# Editing an antibody Fv against a Streptomyces helicase associated domain

Target, from a Streptomyces helicase associated domain-containing protein: MRGAEAFTRGLAALAQYIKRERTVVPRQHTEQITVDGQDHDVRPGVWVSNQKNRRDKLNEQQLAQLAALGLDWA

Starting Fv, with heavy (HC) and light (LC) variable domains: VH: EVQLVESGGGLVQPGGSLRLSCAASGFTLSDYSIHWVRQAPGKGLEWVAYIYRLFGFEYYADSVKGRFTISADTSKNTAYLQMNSLRAEDTAVYYCARVDIAFDSSGRSTKYFGYWGQGTLVTVSS VL: DIQMTQSPSSLSASVGDRVTITCRASQSIGNNLAWYQQKPGKAPKLLIYSASRLQSGVPSRFSGSRSGTDFTLTISSLQPEDFATYYCQQIGIFSATFGQGTKVEIK

Here is the predicted structure of the unmutated complex.
């Protein structure tokens, strides 16, 4: 899965976890999210690590969305 | 040009209700965290609530939980603060503000209120 | 929740004075702190973000610094337009917190 769709699913899964649990997602945790009527299983902790490794590919909006969820890129 | 304009303030009796509006222009409101901050006469700034419509986040200060509800209408690019069961201590100027984010050279993020409205006065008095 | 303890609550100063205002966070927040100036009847105005970054259009006599959880706003040479109330503030994921404010008055 590529581009904006993959980012949207990862972001949605992370946001859903944080809203529910109010804490840092465990790396091995699997979160089920529904996007456009379809269910997806996402590992938001793994997904976050992938975004940290590709920060130079993220635009300003994507960086702001992740920062709003508490991600620190240092 | 980014602008925020509050409206809906006025005089209301204790126990009454009032709805404040924060009309945004120059940006898509749902893409940002929008906060309400109030200031009682002669007092400091007090954070009240925020909405981040994109994520469905709504959070409240303890002093207003259960009485105030924050919402947004994306078609009108407007956030709302529904204030119920108003008390004398809710008397204040109410500001809305947009959160902006900065990044340092190591990629650490910081948040601040980059844009403020001019405020709307709510007076809760018999 | 993070508490922001600001001091002093007020000070009197003369034009040309060096003014220092401090703010302490109850736990580590890195550089996630901003300073605002507010004049009577007006909305707050951003001065400093990221603890030490000067907002566009703000005079260079304003500066900010951090040491651990202690933050300082400095006005190197106070001007007549700087008599105002100053607030520190942080924004977290679930809430935001302001310091109590520091009123800077004419001596």
């Amino acid at each position: 899965m590529r581009g904006a769709e993959a980012f949207t699913r990862g972001l949605a899964a992370l946001a859903q976890y944080i809203k529910r649990e109010r804490t840092v997602v465990p790396r091995q945790h699997t979160e089920q999210i529904t996007v456009d009527g379809q269910d997806h299983d996402v590992r938001p902790g793994v997904w976050v690590s992938n975004q940290k490794n590709r920060r130079d590919k993220l635009n300003e909006q994507q960086l702001a969305q992740l920062a709003a969820l508490g991600l620190d890129w240092a | 040009e980014v602008q925020l304009v509050e409206s809906g303030g006025g005089l209301v009796q204790p126990g009454g209700s009032l709805r404040l509006s924060c009309a945004a222009s120059g940006f898509t409101l749902s893409d940002y965290s929008i906060h309400w901050v109030r200031q009682a006469p002669g007092k400091g700034l007090e954070w009240v609530a925020y909405i981040y419509r994109l994520f469905g986040f709504e959070y409240y200060a303890d002093s207003v939980k259960g009485r105030f509800t924050i919402s947004a209408d994306t078609s009108k690019n407007t956030a709302y603060l529904q204030m119920n069961s108003l008390r004398a201590e809710d008397t204040a100027v109410y500001y809305c503000a947009r959160v902006d984010i900065a990044f340092d050279s190591s990629g650490r993020s910081t948040k601040y209120f980059g844009y403020w409205g001019q405020g709307t006065l709510v007076t809760v008095s018999s | 929740d993070i508490q922001m303890t600001q001091s002093p609550s007020s000070l009197s100063a003369s034009v040309g004075d060096r003014v220092t205002i401090t703010c302490r966070a109850s736990q580590s927040i890195g550089n996630n702190l901003a300073w605002y100036q507010q004049k009577p009847g007006k909305a707050p105005k951003l001065l400093i973000y990221s603890a030490s970054r000067l907002q566009s259009g703000v005079p260079s006599r304003f500066s900010g610094s951090r040491s651990g959880t202690d933050f300082t706003l400095t006005i190197s040479s106070l001007q007549p337009e700087d008599f105002a109330t100053y607030y520190c503030q942080q924004i977290g994921i679930f809430s935001a917190t302001f310091g109590q404010g520091t009123k800077v008055e004419i001596k």

The site combined a helical surface, including target Ala15, Ile18, Lys19, Gln61, Ala64, Gln65 and Ala67 to Leu69, with loop residues Arg22 and Gly70 to Ala74. The starting Fv reached it through all three HC CDRs and CDR-L3.

Antibody residues are marked HC or LC and numbered sequentially along each chain; unmarked residues belong to the target. All structures and binding outcomes here are predictions, with no experimental measurements behind them.

## 1. HC Ser106Leu

HC Ser106, in CDR-H3, only grazed target Trp73 and Ala74. Carrying Ser106Leu, the Fv was predicted to bind about as well as the starting design, which was retained. Leucine made equally little contact, suggesting that the extra hydrophobic bulk found nothing to bury against.

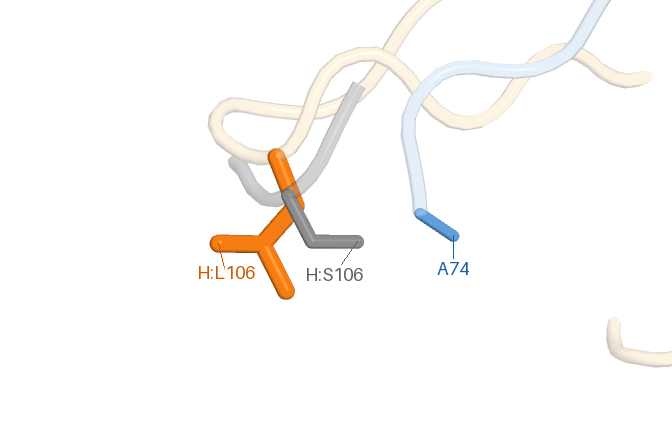
HC Ser106Leu beside target Ala74, with the old side chain gray, the new one orange and the target blue. The close-ups each come from a single predicted structure, whose polar contacts are dashed; the text goes by what most predictions agree on, which may be fewer bonds.

## 2. HC Tyr59Trp, Ile101Gln, Gly107Asn and Arg108Tyr

HC Tyr59 brushed target Lys19 and Arg22, and HC Gly107 brushed Arg55 and Trp73. HC Ile101 rested against Ala64 and Ala67, while HC Arg108 touched Ala74 and formed a salt bridge with Asp72.

The predicted binding was weaker than that of the best design so far, and the edits were dropped. The variant could not be placed reliably on the target. Losing the salt bridge may have contributed, but the four effects could not be separated.

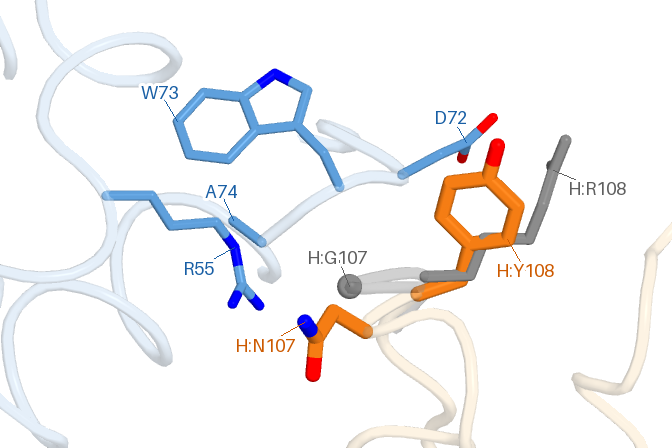
HC Arg108Tyr and Gly107Asn with target Arg55, Asp72, Trp73 and Ala74.

## 3. HC Tyr52Arg, Leu54Val, Gly56Ala and Arg108Ser

In CDR-H2, HC Tyr52 lay against target Ala68, HC Leu54 lay against Gln65, and the HC Gly56 backbone hydrogen-bonded to Lys19. HC Arg108 paired with Asp72.

Together, these edits weakened predicted binding and were discarded. No dependable pose emerged. Like the previous variant, this one lacked HC Arg108, but its CDR-H2 changes could equally have been responsible.

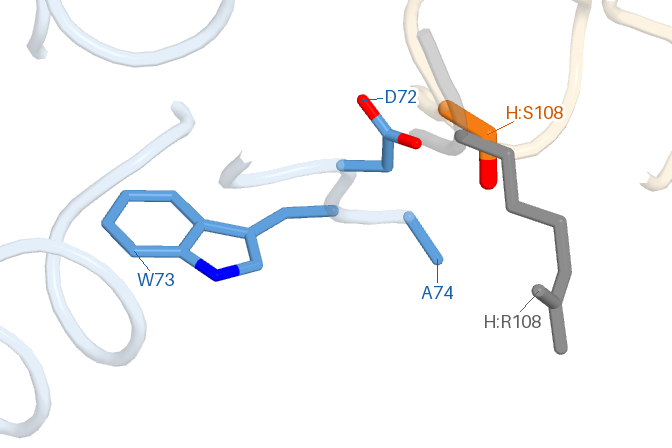
HC Arg108Ser with target Asp72, Trp73 and Ala74.

## 4. HC Phe57Leu

HC Phe57, in CDR-H2, covered target Ala15, Lys19 and Leu69. With Phe57Leu, predicted binding suffered severely, so phenylalanine stayed. The modelled pose became uncertain. Leucine is hydrophobic too, which suggests that the size or flat face of the ring mattered.

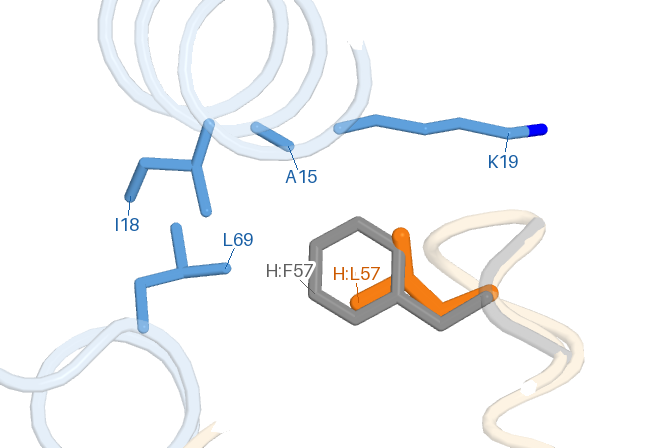
HC Phe57Leu, laid onto the earlier design's pose, with target Ala15, Ile18, Lys19 and Leu69.

## 5. HC Phe103Arg

HC Phe103, in CDR-H3, nestled against target Leu63, Ala67 and Trp73. Carrying Phe103Arg, the Fv was predicted to bind far better and became the best design so far.

The arginine formed a salt bridge with Glu60 and a hydrogen bond to the Ala74 backbone, despite lying near the positive Arg55. Nearby, HC Ser109 gained hydrogen bonds to the Asp72 backbone. A long polar side chain apparently suited this edge of the site and helped the loop settle.

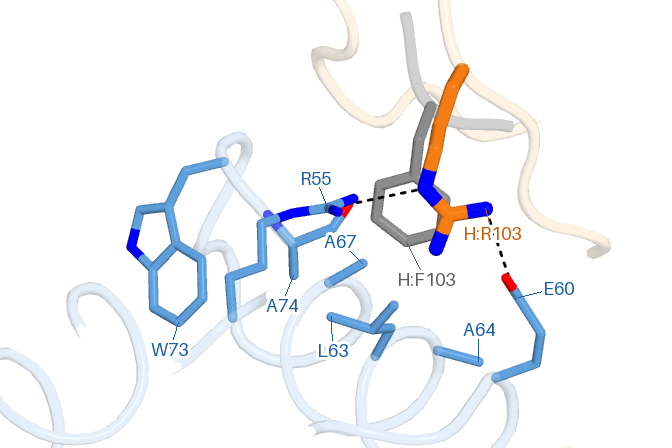
HC Phe103Arg with target Arg55, Glu60, Leu63, Trp73 and Ala74.

## 6. HC Asp31Ser, Tyr52Gln and Gly56Gln, with LC Phe94Trp

HC Asp31, in CDR-H1, now only skimmed target Gln61. HC Tyr52 contacted Ala68, HC Gly56 bonded to Lys19, and LC Phe94, in CDR-L3, leaned on Ile18 and Arg22.

The computed binding fell far below that of the best design so far, and nothing was kept. Without a trustworthy pose, lost ring packing and crowding by larger side chains both remained possible causes.

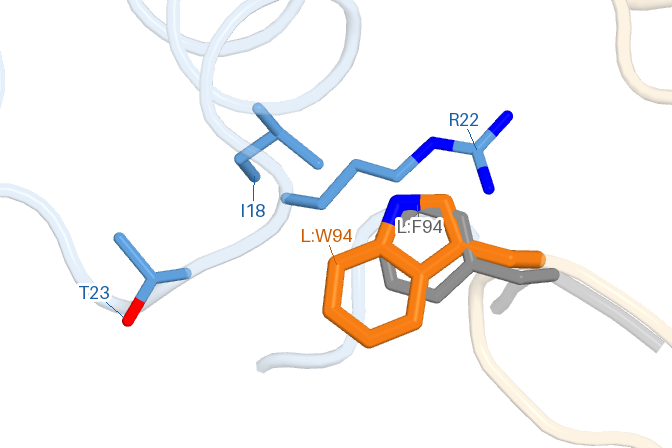
LC Phe94Trp with target Ile18, Arg22 and Thr23.

## 7. HC Lys111Arg

HC Lys111, in CDR-H3, touched target Ala68 and hydrogen-bonded to its backbone. Lys111Arg weakened predicted binding and was set aside. Arginine bonded to the Ala67 backbone instead, and HC Arg103 lost its salt bridge. The charge was unchanged, so the bulkier guanidinium group may have fitted less well at the end of this helix.

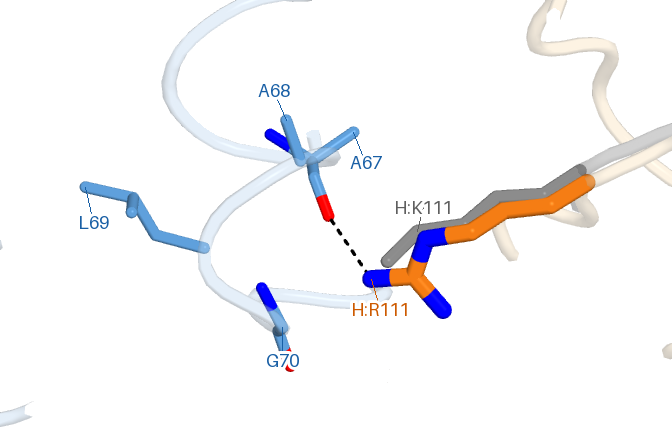
HC Lys111Arg with target Ala67, Ala68, Leu69 and Gly70.

## 8. LC Phe94His

LC Phe94 lay across target Ile18 and Arg22. With Phe94His, modelled binding suffered, and the edit was dropped. Histidine kept the Arg22 contact but traded packing against Ile18 for a hydrogen bond to its backbone, while HC Lys65 came near the like-charged Arg22. The new bond probably did not repay the lost hydrophobic contact.

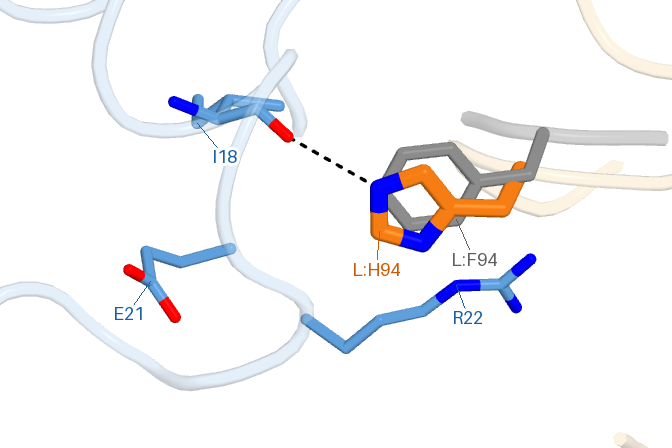
LC Phe94His with target Ile18, Glu21 and Arg22.

## 9. HC Phe57Ile

HC Phe57 still spanned target Ala15, Lys19 and Leu69. Carrying Phe57Ile, the Fv was predicted to bind far worse than the best design so far, so the ring remained.

Isoleucine scarcely reached those three residues, and new polar contacts, including a salt bridge from HC Glu58 to Lys19, did not compensate. Both aliphatic replacements thus pointed to a need for a broad aromatic side chain.

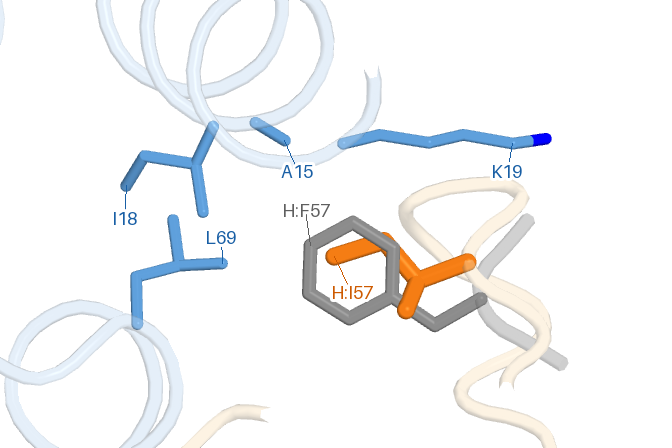
HC Phe57Ile with target Ala15, Ile18, Lys19 and Leu69.

## 10. HC Asp31Asn, Leu54Thr, Phe55Ile and Gly107Leu

HC Asp31 grazed target Gln61, and HC Leu54 rested on Gln65. HC Phe55 contacted Leu11, Ala15, Gln65 and Leu69, while HC Gly107 lay loosely near Arg55 and Asp72 to Ala74.

The predicted binding improved, and all four edits entered the best design so far. HC Asn31 hydrogen-bonded to Gln61 and HC Thr54 to Gln65. HC Ile55 retained Gln65 and Leu69, HC Leu107 made little contact, and HC Lys111 shifted its bond to the Ala67 backbone. Giving the two glutamines polar partners plausibly helped, though this variant alone could not assign credit.

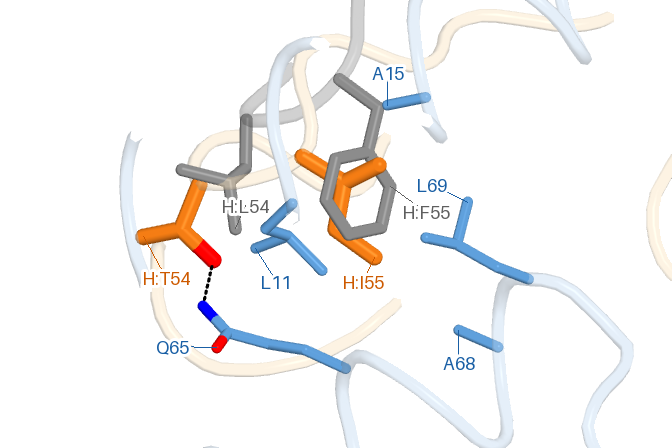
HC Phe55Ile and Leu54Thr with target Leu11, Ala15, Gln65, Ala68 and Leu69.

## 11. HC Tyr52Asn and Ser109Asn, with LC Ile93Thr and Phe94Tyr

HC Tyr52 contacted target Gln65 and Ala68, and HC Ser109 bonded to the Asp72 backbone. LC Ile93 touched Leu69 and Gly70, and LC Phe94 touched Ile18 and Arg22.

These edits sharply weakened predicted binding and were discarded. HC Asn109 added contacts with Trp73 and Ala74, and LC Tyr94 kept both partners. However, HC Asn52 hardly reached Ala68, LC Thr93 lost Leu69, and HC Thr54 lost its hydrogen bond. Reduced packing along the helix may have outweighed the gains in the loop.

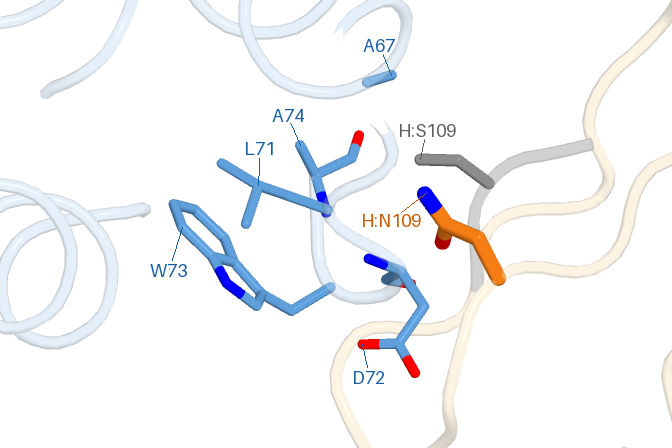
HC Ser109Asn with target Leu71, Asp72, Trp73 and Ala74.

## 12. HC Ile101Val

HC Ile101, in CDR-H3, now contacted only target Ala64. With Ile101Val, predicted binding was essentially unaffected, and isoleucine stayed. Valine kept the same contact, so the extra carbon of isoleucine seemed to contribute little.

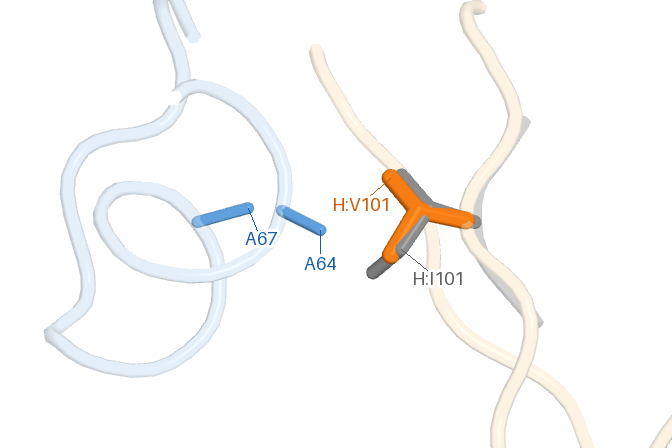
HC Ile101Val with target Ala64 and Ala67.

## 13. HC Ile55Phe

HC Ile55 sat against target Gln65 and Leu69. Carrying Ile55Phe, which restored the original residue, the Fv was predicted to bind worse than the best design so far, and isoleucine was retained.

The ring regained Leu11 and Ala15, but the hydrogen bonds from HC Asn31 and Thr54 disappeared, as did the contact between HC Tyr52 and Gln65. In this background, the smaller isoleucine probably let its neighbours reach the glutamines.

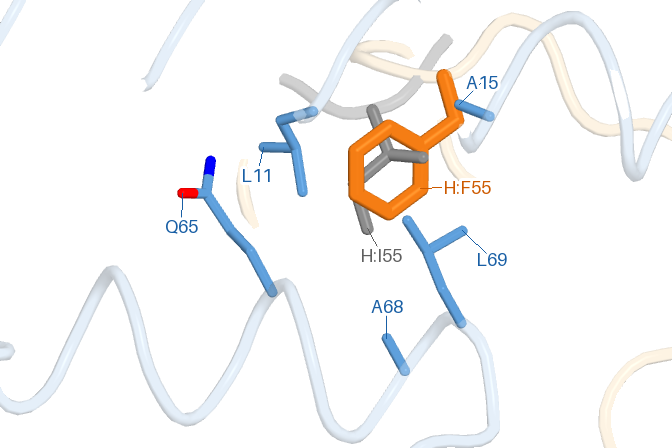
HC Ile55Phe with target Leu11, Ala15, Gln65, Ala68 and Leu69.

## 14. HC Ser109Asp

HC Ser109 hydrogen-bonded to the backbone of target Asp72, partly through its own backbone. The computed binding was weaker with Ser109Asp, which was not kept.

Aspartate formed a salt bridge with Arg55 and a hydrogen bond to Trp73, but the Asp72 bonds vanished and HC Ile55 lost Leu69. The backbone pairing may have been worth more than the new charge pair.

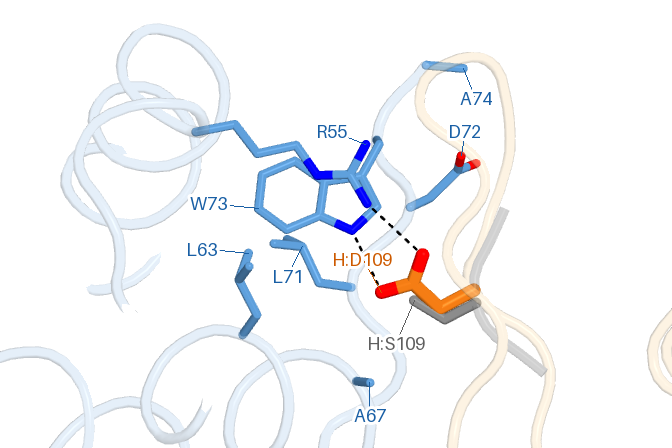
HC Ser109Asp with target Arg55, Asp72 and Trp73.

## 15. HC Ile101Asn

HC Ile101 still rested on target Ala64. Ile101Asn improved predicted binding and was carried forward.

Asparagine kept that contact without a hydrogen bond of its own to the target. Elsewhere, HC Tyr52 gained a bond to the Gln65 backbone, HC Ser109 lost one of its Asp72 bonds, and HC Arg103 lost its Glu60 salt bridge but settled against Arg55. These mixed changes did not clearly explain the gain.

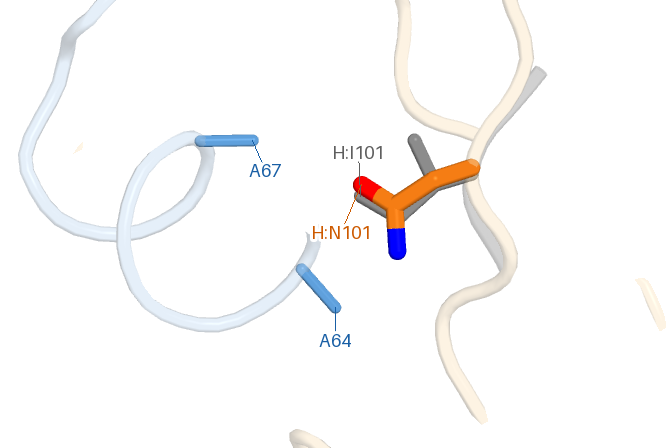
HC Ile101Asn with target Ala64 and Ala67.

## What this target wants from a binder

The best design overall carried HC Asp31Asn, Leu54Thr, Phe55Ile, Ile101Asn, Phe103Arg and Gly107Leu. It had a confidently modelled interface and was predicted to bind far better than the starting Fv.

Final Fv: VH: EVQLVESGGGLVQPGGSLRLSCAASGFTLSNYSIHWVRQAPGKGLEWVAYIYRTIGFEYYADSVKGRFTISADTSKNTAYLQMNSLRAEDTAVYYCARVDNARDSSLRSTKYFGYWGQGTLVTVSS VL: DIQMTQSPSSLSASVGDRVTITCRASQSIGNNLAWYQQKPGKAPKLLIYSASRLQSGVPSRFSGSRSGTDFTLTISSLQPEDFATYYCQQIGIFSATFGQGTKVEIK

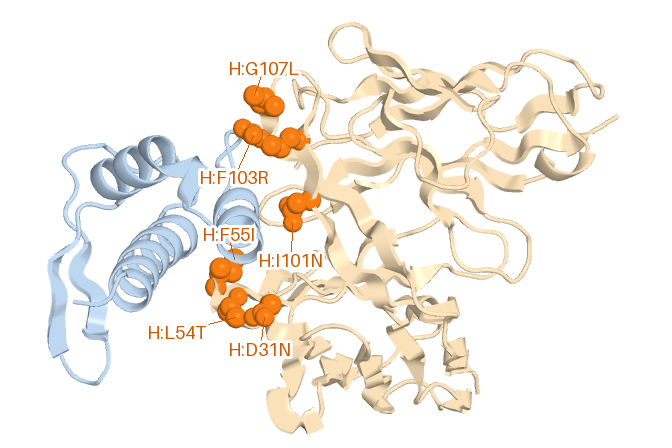
The final complex, with the target pale blue, the Fv pale orange and side chains that differ from the start as orange spheres.

On the hydrophobic surface, the predictions favored phenylalanine at HC 57, covering target Ala15, Ile18, Lys19 and Leu69, and at LC 94, against Ile18 and Arg22. HC 55 did better with the more compact isoleucine. HC Asn31 and Thr54 gave Gln61 and Gln65 polar partners, although neither was tested alone. HC Tyr52, HC Arg108 and LC Ile93 also held the interface, but were only ever replaced in groups.

In CDR-H3, the predictions favored arginine at HC 103, the largest gain, which evidently did not require a lasting salt bridge to Glu60. They also favored asparagine at HC 101, serine at HC 109 for backbone pairing with Asp72, and lysine at HC 111.

They argued against aliphatic replacements at HC 57, histidine at LC 94, aspartate at HC 109 and arginine at HC 111. More generally, a new hydrogen bond or salt bridge tended not to pay when it displaced close packing or backbone pairing, unless the surrounding loop gained contacts too.